# Reading a minibinder's interface with a DUF1090 protein

The starting design is a 63-residue minibinder of two helices joined by a short loop, set against a DUF1090 domain-containing protein from Enterobacteriaceae. All structures and binding outcomes here are computed, not measured.

Target: MKYRIFLALGLLSLSAGAFASTPCQEKEQDIQREIHYAEKHHNQSRIDGLNKALREVKSSCSDSKLRADHQKKIAEQKEEVAERRHDLDEAKNKGDADKISKREHKLAEAQEQLKALESRDY

Starting design: DLLEDRLERLREQAFQTKENAAEQVDEVFDAGGGEEQAERIQEKADAQLAVLRAQRRQIRAGL

Folding the sequences together gives this model.
């Protein structure tokens, strides 16, 4: 699992099950964890960048924007699941066993991604 | 068939777009850049992903 994936997902929260934080509070906590990791590895340039990001979030983050962005990602992933279901149905109608197996796997991957998105507040 | 292959290529392009954006964001922080620069990279990737999704919808409408 790559740290880049967490940042690319819009700094999505990875917090596990504590009391509810707002999306912006969770984003601050994620950045603080990334700063701690960069400090342990003595990556000063990255520490500087993440400190800059933390200041920017503290001054301009919007909970409603982060929630809206998250709902958009959920809607897009639901569309992906629907496409993969359609692909599987086509393979079943043609009776192509190799395609059925491939498309079952692709559908399961998309469903897993949707579950992951829906398990987060943002 | 040819439509299937086109759809799979567009899905692969979407995957590569996501991976490239993740890599570029990581490089921003490694270079000392902040959230504003990372957001611009993500917005550009999101626009490209929207184009790829629209292309997939167009191909499926022709099925």
């Amino acid at each position: 699992m790559k740290y880049r994936i967490f940042l690319a997902l819009g700094l999505l929260s990875l917090s596990a099950g504590a009391f509810a934080s707002t999306p912006c509070q969770e984003k601050e906590q994620d950045i603080q964890r990334e700063i701690h990791y960069a400090e342990k590895h003595h990556n000063q340039s990255r520490i500087d960048g993440l400190n800059k990001a933390l200041r920017e979030v503290k001054s301009s983050c919007s909970d409603s924007k982060l929630r809206a962005d998250h709902q958009k990602k959920i809607a897009e992933q639901k569309e992906e699941v629907a496409e993969r279901r359609h692909d599987l149905d086509e393979a079943k109608n043609k009776g192509d066993a190799d395609k059925i197996s491939k498309r079952e796997h692709k559908l399961a991957e998309a469903q897993e991604q949707l579950k992951a998105l829906e398990s987060r507040d943002y | 068939d040819l439509l299937e292959d086109r759809l799979e290529r567009l899905r692969e392009q979407a995957f590569q777009t996501k991976e490239n954006a993740a890599e570029q964001v990581d490089e921003v922080f490694d270079a000392g850049g902040g959230e504003e620069q990372a957001e611009r990279i993500q917005e550009k990737a999101d626009a490209q992903l929207a184009v790829l999704r629209a292309q997939r919808r167009q191909i499926r409408a022709g099925l």

On the binder's first helix, Phe29 rests against target Arg46, Leu50 and Ala53, while Asp26 and Asp30 pair with that same arginine. The binder's second helix brings glutamates to target Lys27 and arginines to the acidic stretch from target Glu76 to Asp87.

## Step 1: G32H

Problem: What would you expect G32H to do to binding strength?

Solution: It is predicted to weaken it greatly. The backbone of the binder's loop residue Gly32 hydrogen-bonds to target Ser45, but with histidine no reliable pose emerges. The turn may need glycine's flexibility or small size.

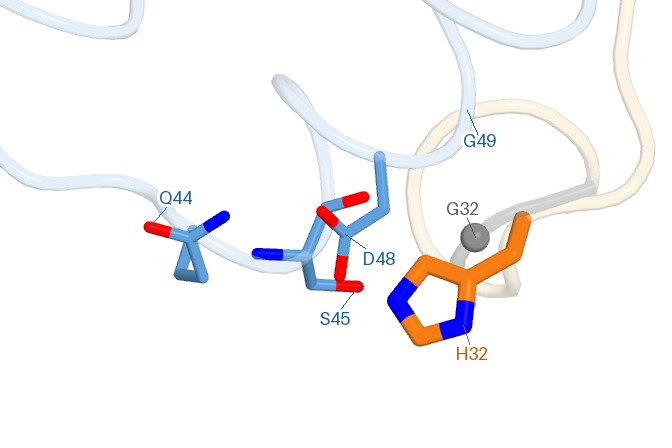
G32H near target Ser45 and Gly49, with the old side chain gray, the new one orange and target residues blue. These views use one predicted model apiece and draw its polar contacts as dashes; only those that persist from model to model count as bonds in the text.

## Step 2: D26R

Problem: Does the D26R variant gain or lose affinity?

Solution: It loses predicted affinity. Asp26, on the first helix, makes a salt bridge and a backbone hydrogen bond with target Arg46. Arginine only grazes that residue, plausibly because like charges repel.

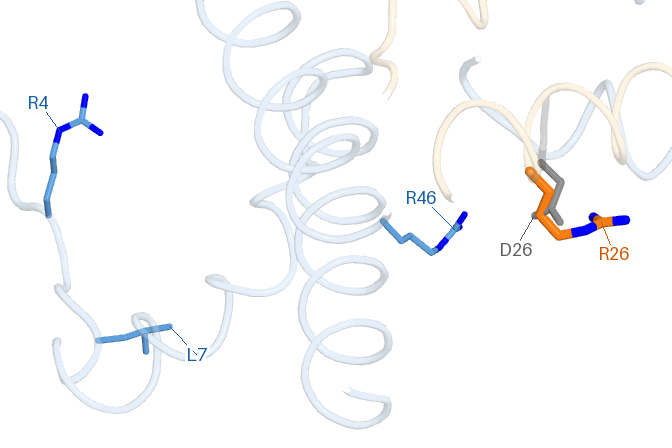
D26R with target Arg4, Leu7 and Arg46.

## Step 3: F29L

Problem: Does the F29L variant lose affinity?

Solution: Yes, predicted affinity falls. Leucine touches target Leu7 and Arg46 but gives up Leu50 and Ala53, suggesting that it covers this largely nonpolar patch less well than the ring does.

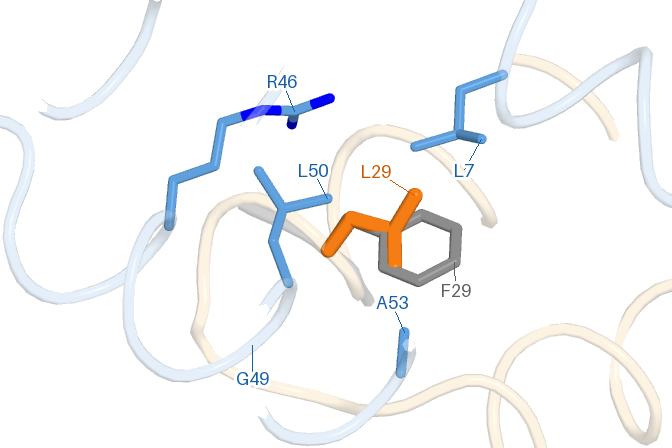
F29L with target Leu7, Arg46, Leu50 and Ala53.

## Step 4: D26E

Problem: How would you expect D26E to affect binding?

Solution: Probably very little, by prediction. Glutamate keeps the salt bridge to target Arg46 and adds one to target Arg4, but its backbone bond goes, as does binder Asp30's bond to target Asn43. Negative charge seems to matter more here than length.

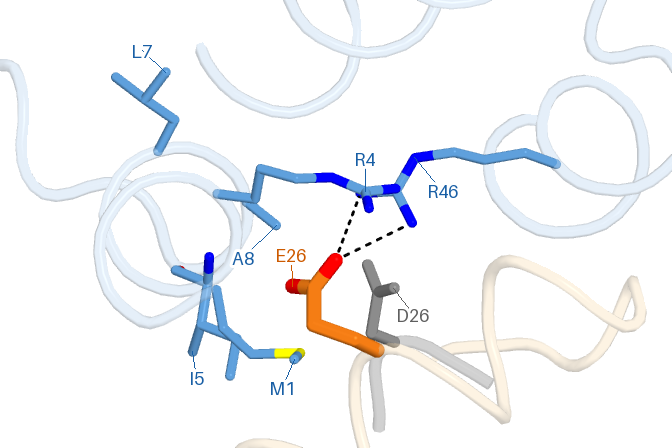
D26E with target Arg4 and Arg46.

## Step 5: D30A

Problem: Is affinity gained or lost with D30A?

Solution: Much predicted affinity is lost. Near the first helix's end, Asp30 hydrogen-bonds to target Asn43 and Ser45 and pairs with Arg46. The alanine variant has no dependable pose, perhaps because a methyl group cannot make polar bonds.

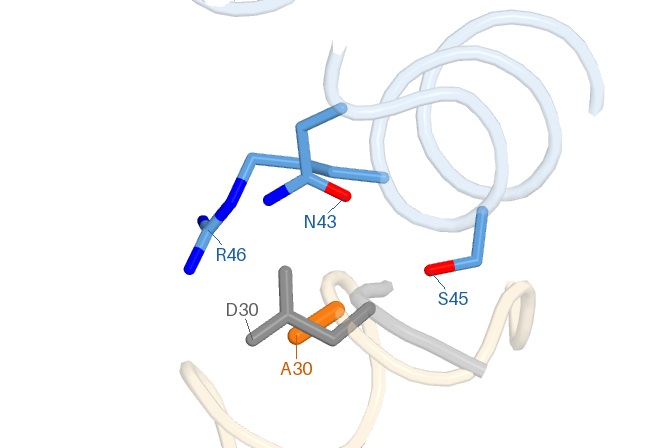
D30A with target Asn43, Ser45 and Arg46.

## Step 6: F29I

Problem: Does F29I cost affinity?

Solution: Yes, computed affinity drops. Isoleucine packs against target Arg46, Gly49 and Leu50 but misses Ala53, and binder Asp30 and Gly32 each lose a hydrogen bond. Hydrophobicity alone appears insufficient.

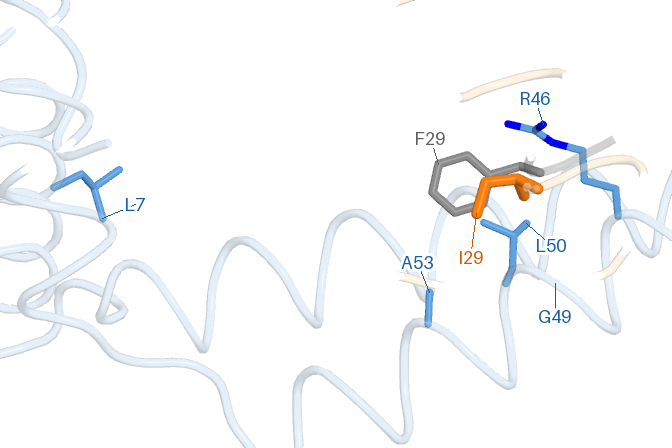
F29I with target Arg46, Gly49, Leu50 and Ala53.

## Step 7: D30H

Problem: What should D30H do to binding strength?

Solution: It is expected to weaken it sharply, and the binder cannot be placed with confidence. Histidine can hydrogen-bond, but its ring may not fit where aspartate meets target Asn43, Ser45 and Arg46.

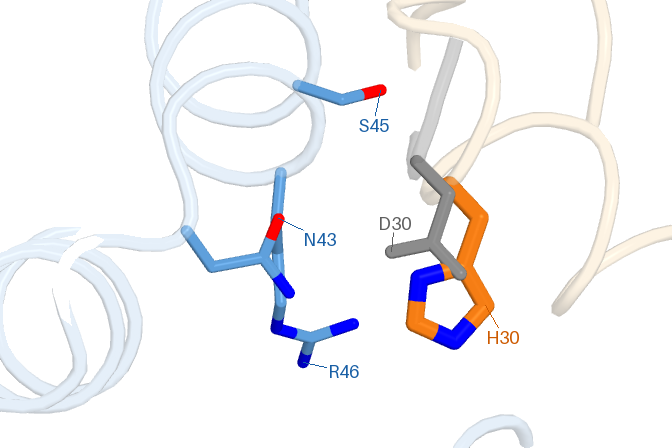
D30H with target Asn43, Ser45 and Arg46.

## Step 8: Q42E

Problem: Does the Q42E variant gain or lose affinity?

Solution: It gains predicted affinity and becomes the best design so far. On the second helix, Gln42 only brushes target Ala8. Glutamate hydrogen-bonds to the backbone of target Lys2 and packs against Lys2 and Tyr3, while binder Asp26 gains a salt bridge to target Arg4. An acid plausibly suits this basic N-terminal segment.

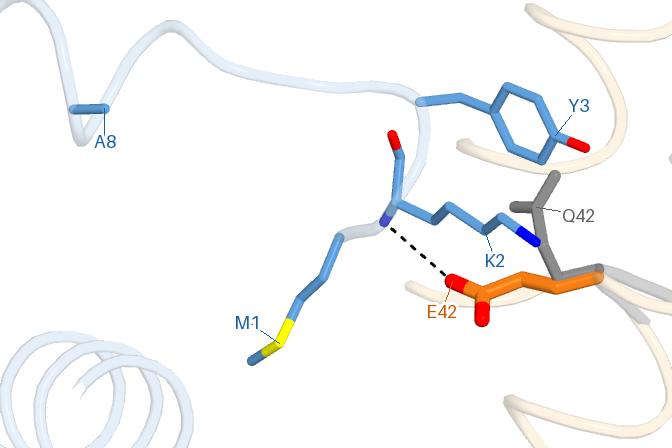
Q42E with target Lys2, Tyr3 and Ala8.

## Step 9: E4K

Problem: Does adding E4K lose affinity?

Solution: No, predicted affinity is preserved, though the swap is not kept. Early in the first helix, Glu4 pairs with target Lys99 and Arg103, whereas lysine pairs with target Glu90. This mixed surface apparently offers partners for either charge.

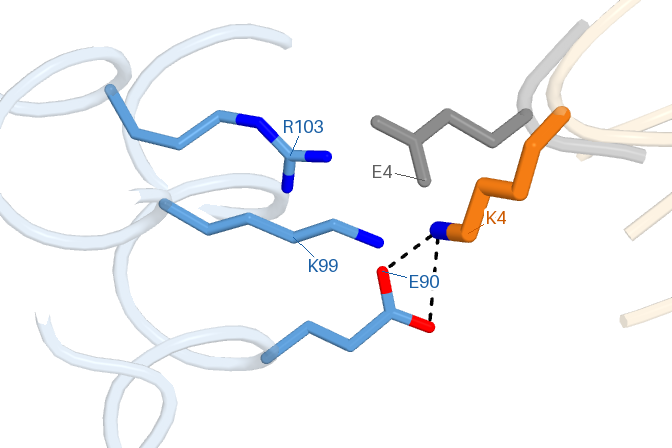
E4K with target Glu90, Lys99 and Arg103.

## Step 10: A21L

Problem: How would you expect A21L to affect binding?

Solution: It probably weakens it, by prediction. Neither residue holds a steady target contact from this first-helix position. Elsewhere, binder Glu39 loses its salt bridge to target Lys27 and binder Glu4 gains one to target Lys94. The contacts leave the decline unexplained.

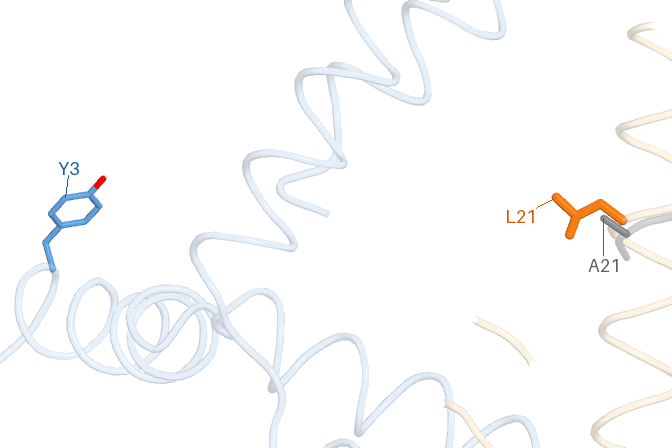
A21L with target Tyr3.

## Step 11: E42L

Problem: Is affinity gained or lost with E42L?

Solution: Predicted affinity falls steeply, and no trustworthy pose remains. Leucine cannot make glutamate's hydrogen bond to the backbone of target Lys2. Since glutamine also does better, the position seems to favor a polar side chain.

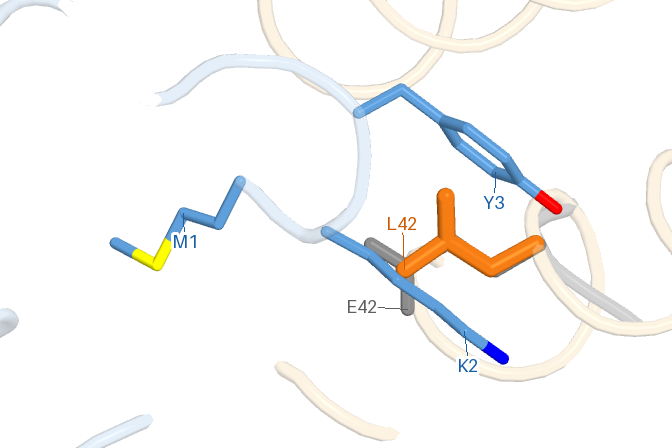
E42L laid onto the earlier design's pose, with target Met1, Lys2 and Tyr3.

## Step 12: F29V

Problem: Does the F29V variant lose affinity?

Solution: Yes, a great deal in the prediction. Valine still touches target Arg46 and Leu50, as phenylalanine does in this design, but binder Asp26 loses its backbone bond to target Arg46. The smaller side chain probably fills the space poorly.

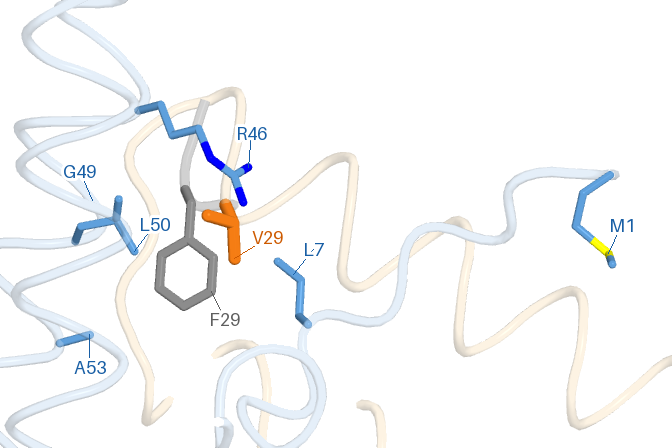
F29V with target Arg46, Leu50 and Ala53.

## Step 13: F29W

Problem: What would you expect F29W to do to binding?

Solution: It is predicted to weaken it. Tryptophan adds target Gly49 and Ala53 to phenylalanine's partners, yet binder Asp26 loses its backbone bond to target Arg46. The larger ring may disturb the surrounding fit.

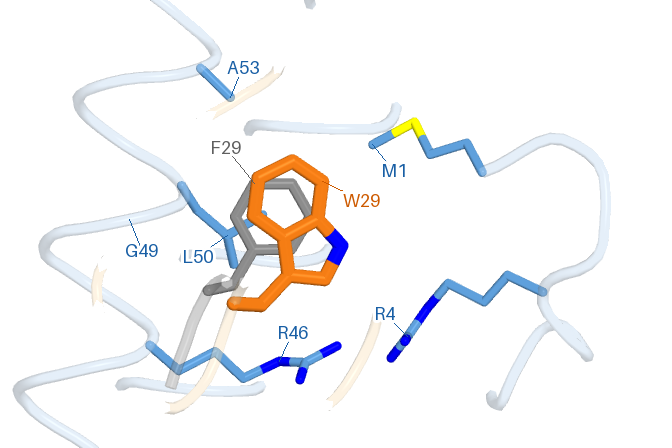
F29W with target Arg46, Gly49, Leu50 and Ala53.

## Step 14: F29Q

Problem: Does the F29Q variant gain or lose affinity?

Solution: It loses much of its modelled affinity. Glutamine trades packing against target Arg46 and Leu50 for a hydrogen bond to Arg46, apparently poor compensation for nonpolar contact.

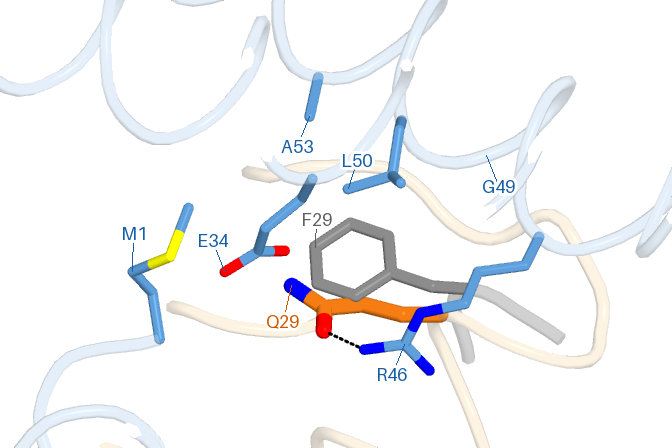
F29Q with target Arg46, Leu50 and Ala53.

## Step 15: E35F

Problem: Does E35F cost affinity?

Solution: Yes, the predicted loss is large. Early in the second helix, Glu35 pairs with target Lys27 and packs against Ala53, Glu56 and Val57. Phenylalanine gives up Lys27 and Val57 and touches target Ala8. The pose shifts, and binder Glu39 also loses target Lys27, suggesting that the acid helps position this helix.

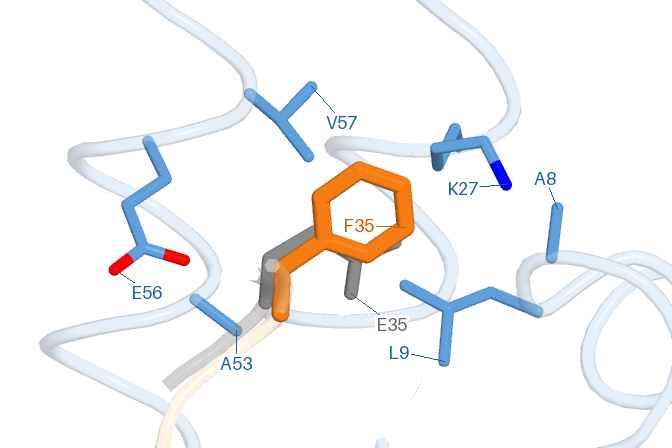
E35F with target Lys27, Ala53, Glu56 and Val57.

## Step 16: D30N

Problem: How should D30N affect binding strength?

Solution: It is expected to strengthen it, and joins Q42E in the best design so far. Asparagine keeps the bonds to target Asn43 and Ser45 and replaces the Arg46 salt bridge with a hydrogen bond. Target Arg4 now pairs with binder Glu35 and Glu42 instead of Asp26. Given the alanine and histidine results, compact hydrogen-bonding shape seems more important than charge.

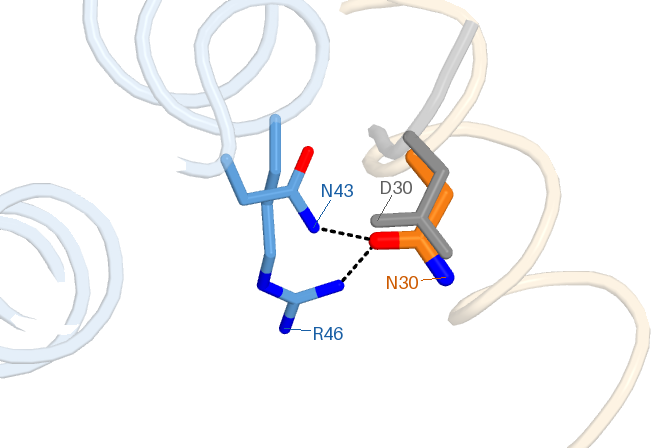
D30N with target Asn43 and Arg46.

## Step 17: F29V

Problem: With Asn30 in place, does F29V gain or lose affinity?

Solution: Predicted affinity again drops sharply. Valine keeps target Arg46 and Leu50 but misses Phe6, which the ring now touches. Binder Asn30 and Gly32 lose their backbone bonds to target Ser45, so the ring may help seat the neighboring turn.

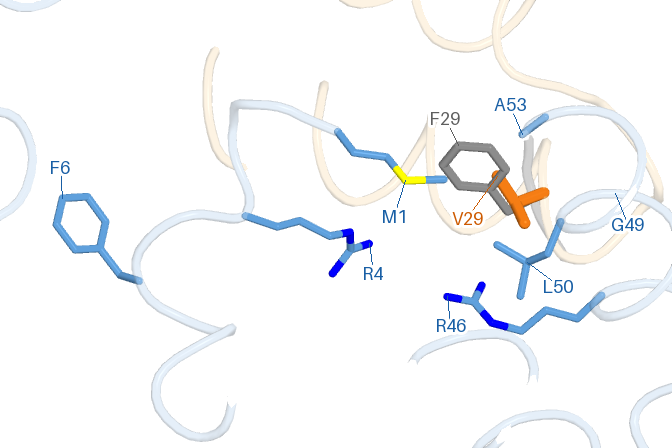
F29V with target Phe6, Arg46 and Leu50.

## Step 18: E4Y

Problem: Does the E4Y variant lose affinity?

Solution: No, it gains predicted affinity and is kept. Tyrosine exchanges the salt bridges to target Lys99 and Arg103 for packing against Asp87 and Arg103, and binder Arg60 gains contact with target His86. As lysine and glutamate fare alike here, the ring's broad surface may offer more than either charge.

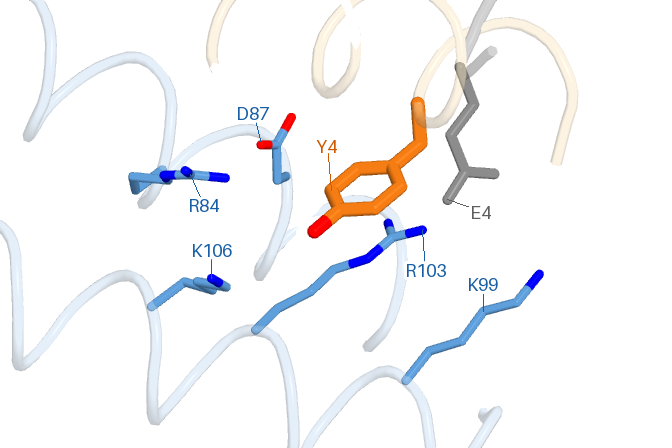
E4Y with target Asp87, Lys99 and Arg103.

## The resulting design

The best design overall carries E4Y+D30N+Q42E. It is predicted to bind far better than the start, with a confidently modelled interface.

Final design: DLLYDRLERLREQAFQTKENAAEQVDEVFNAGGGEEQAERIEEKADAQLAVLRAQRRQIRAGL

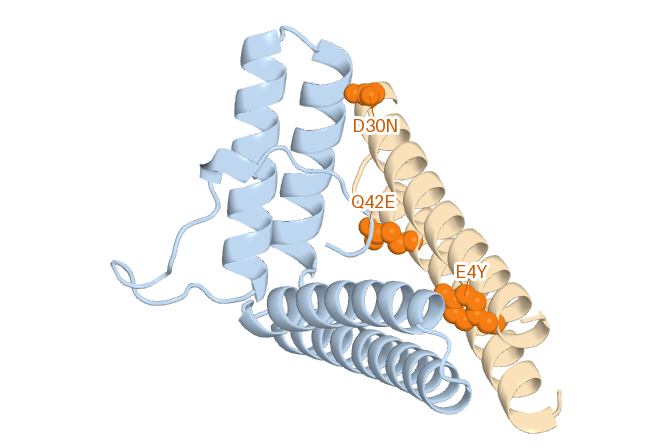
The final complex, with the target pale blue, the binder pale orange and the changed side chains as orange spheres.

## What this target wants

The predictions favor a closely fitted cluster around target Arg46. The binder does best with phenylalanine at 29 against target Arg46, Leu50 and Ala53, an acid at 26, asparagine at 30 and glycine at 32.

They also favor glutamate at binder position 35 for target Lys27, glutamate at 42 beside the target's N-terminus, and tyrosine at 4 against target Asp87 and Arg103. Binder arginines 11, 53, 56 and 57 pair with the target's acidic stretch, though no swap tests them.

Binder changes that the predictions disfavor are smaller, larger or polar replacements for Phe29, arginine at 26, alanine or histidine at 30, histidine at 32, and bulky nonpolar residues at 21, 35 or 42.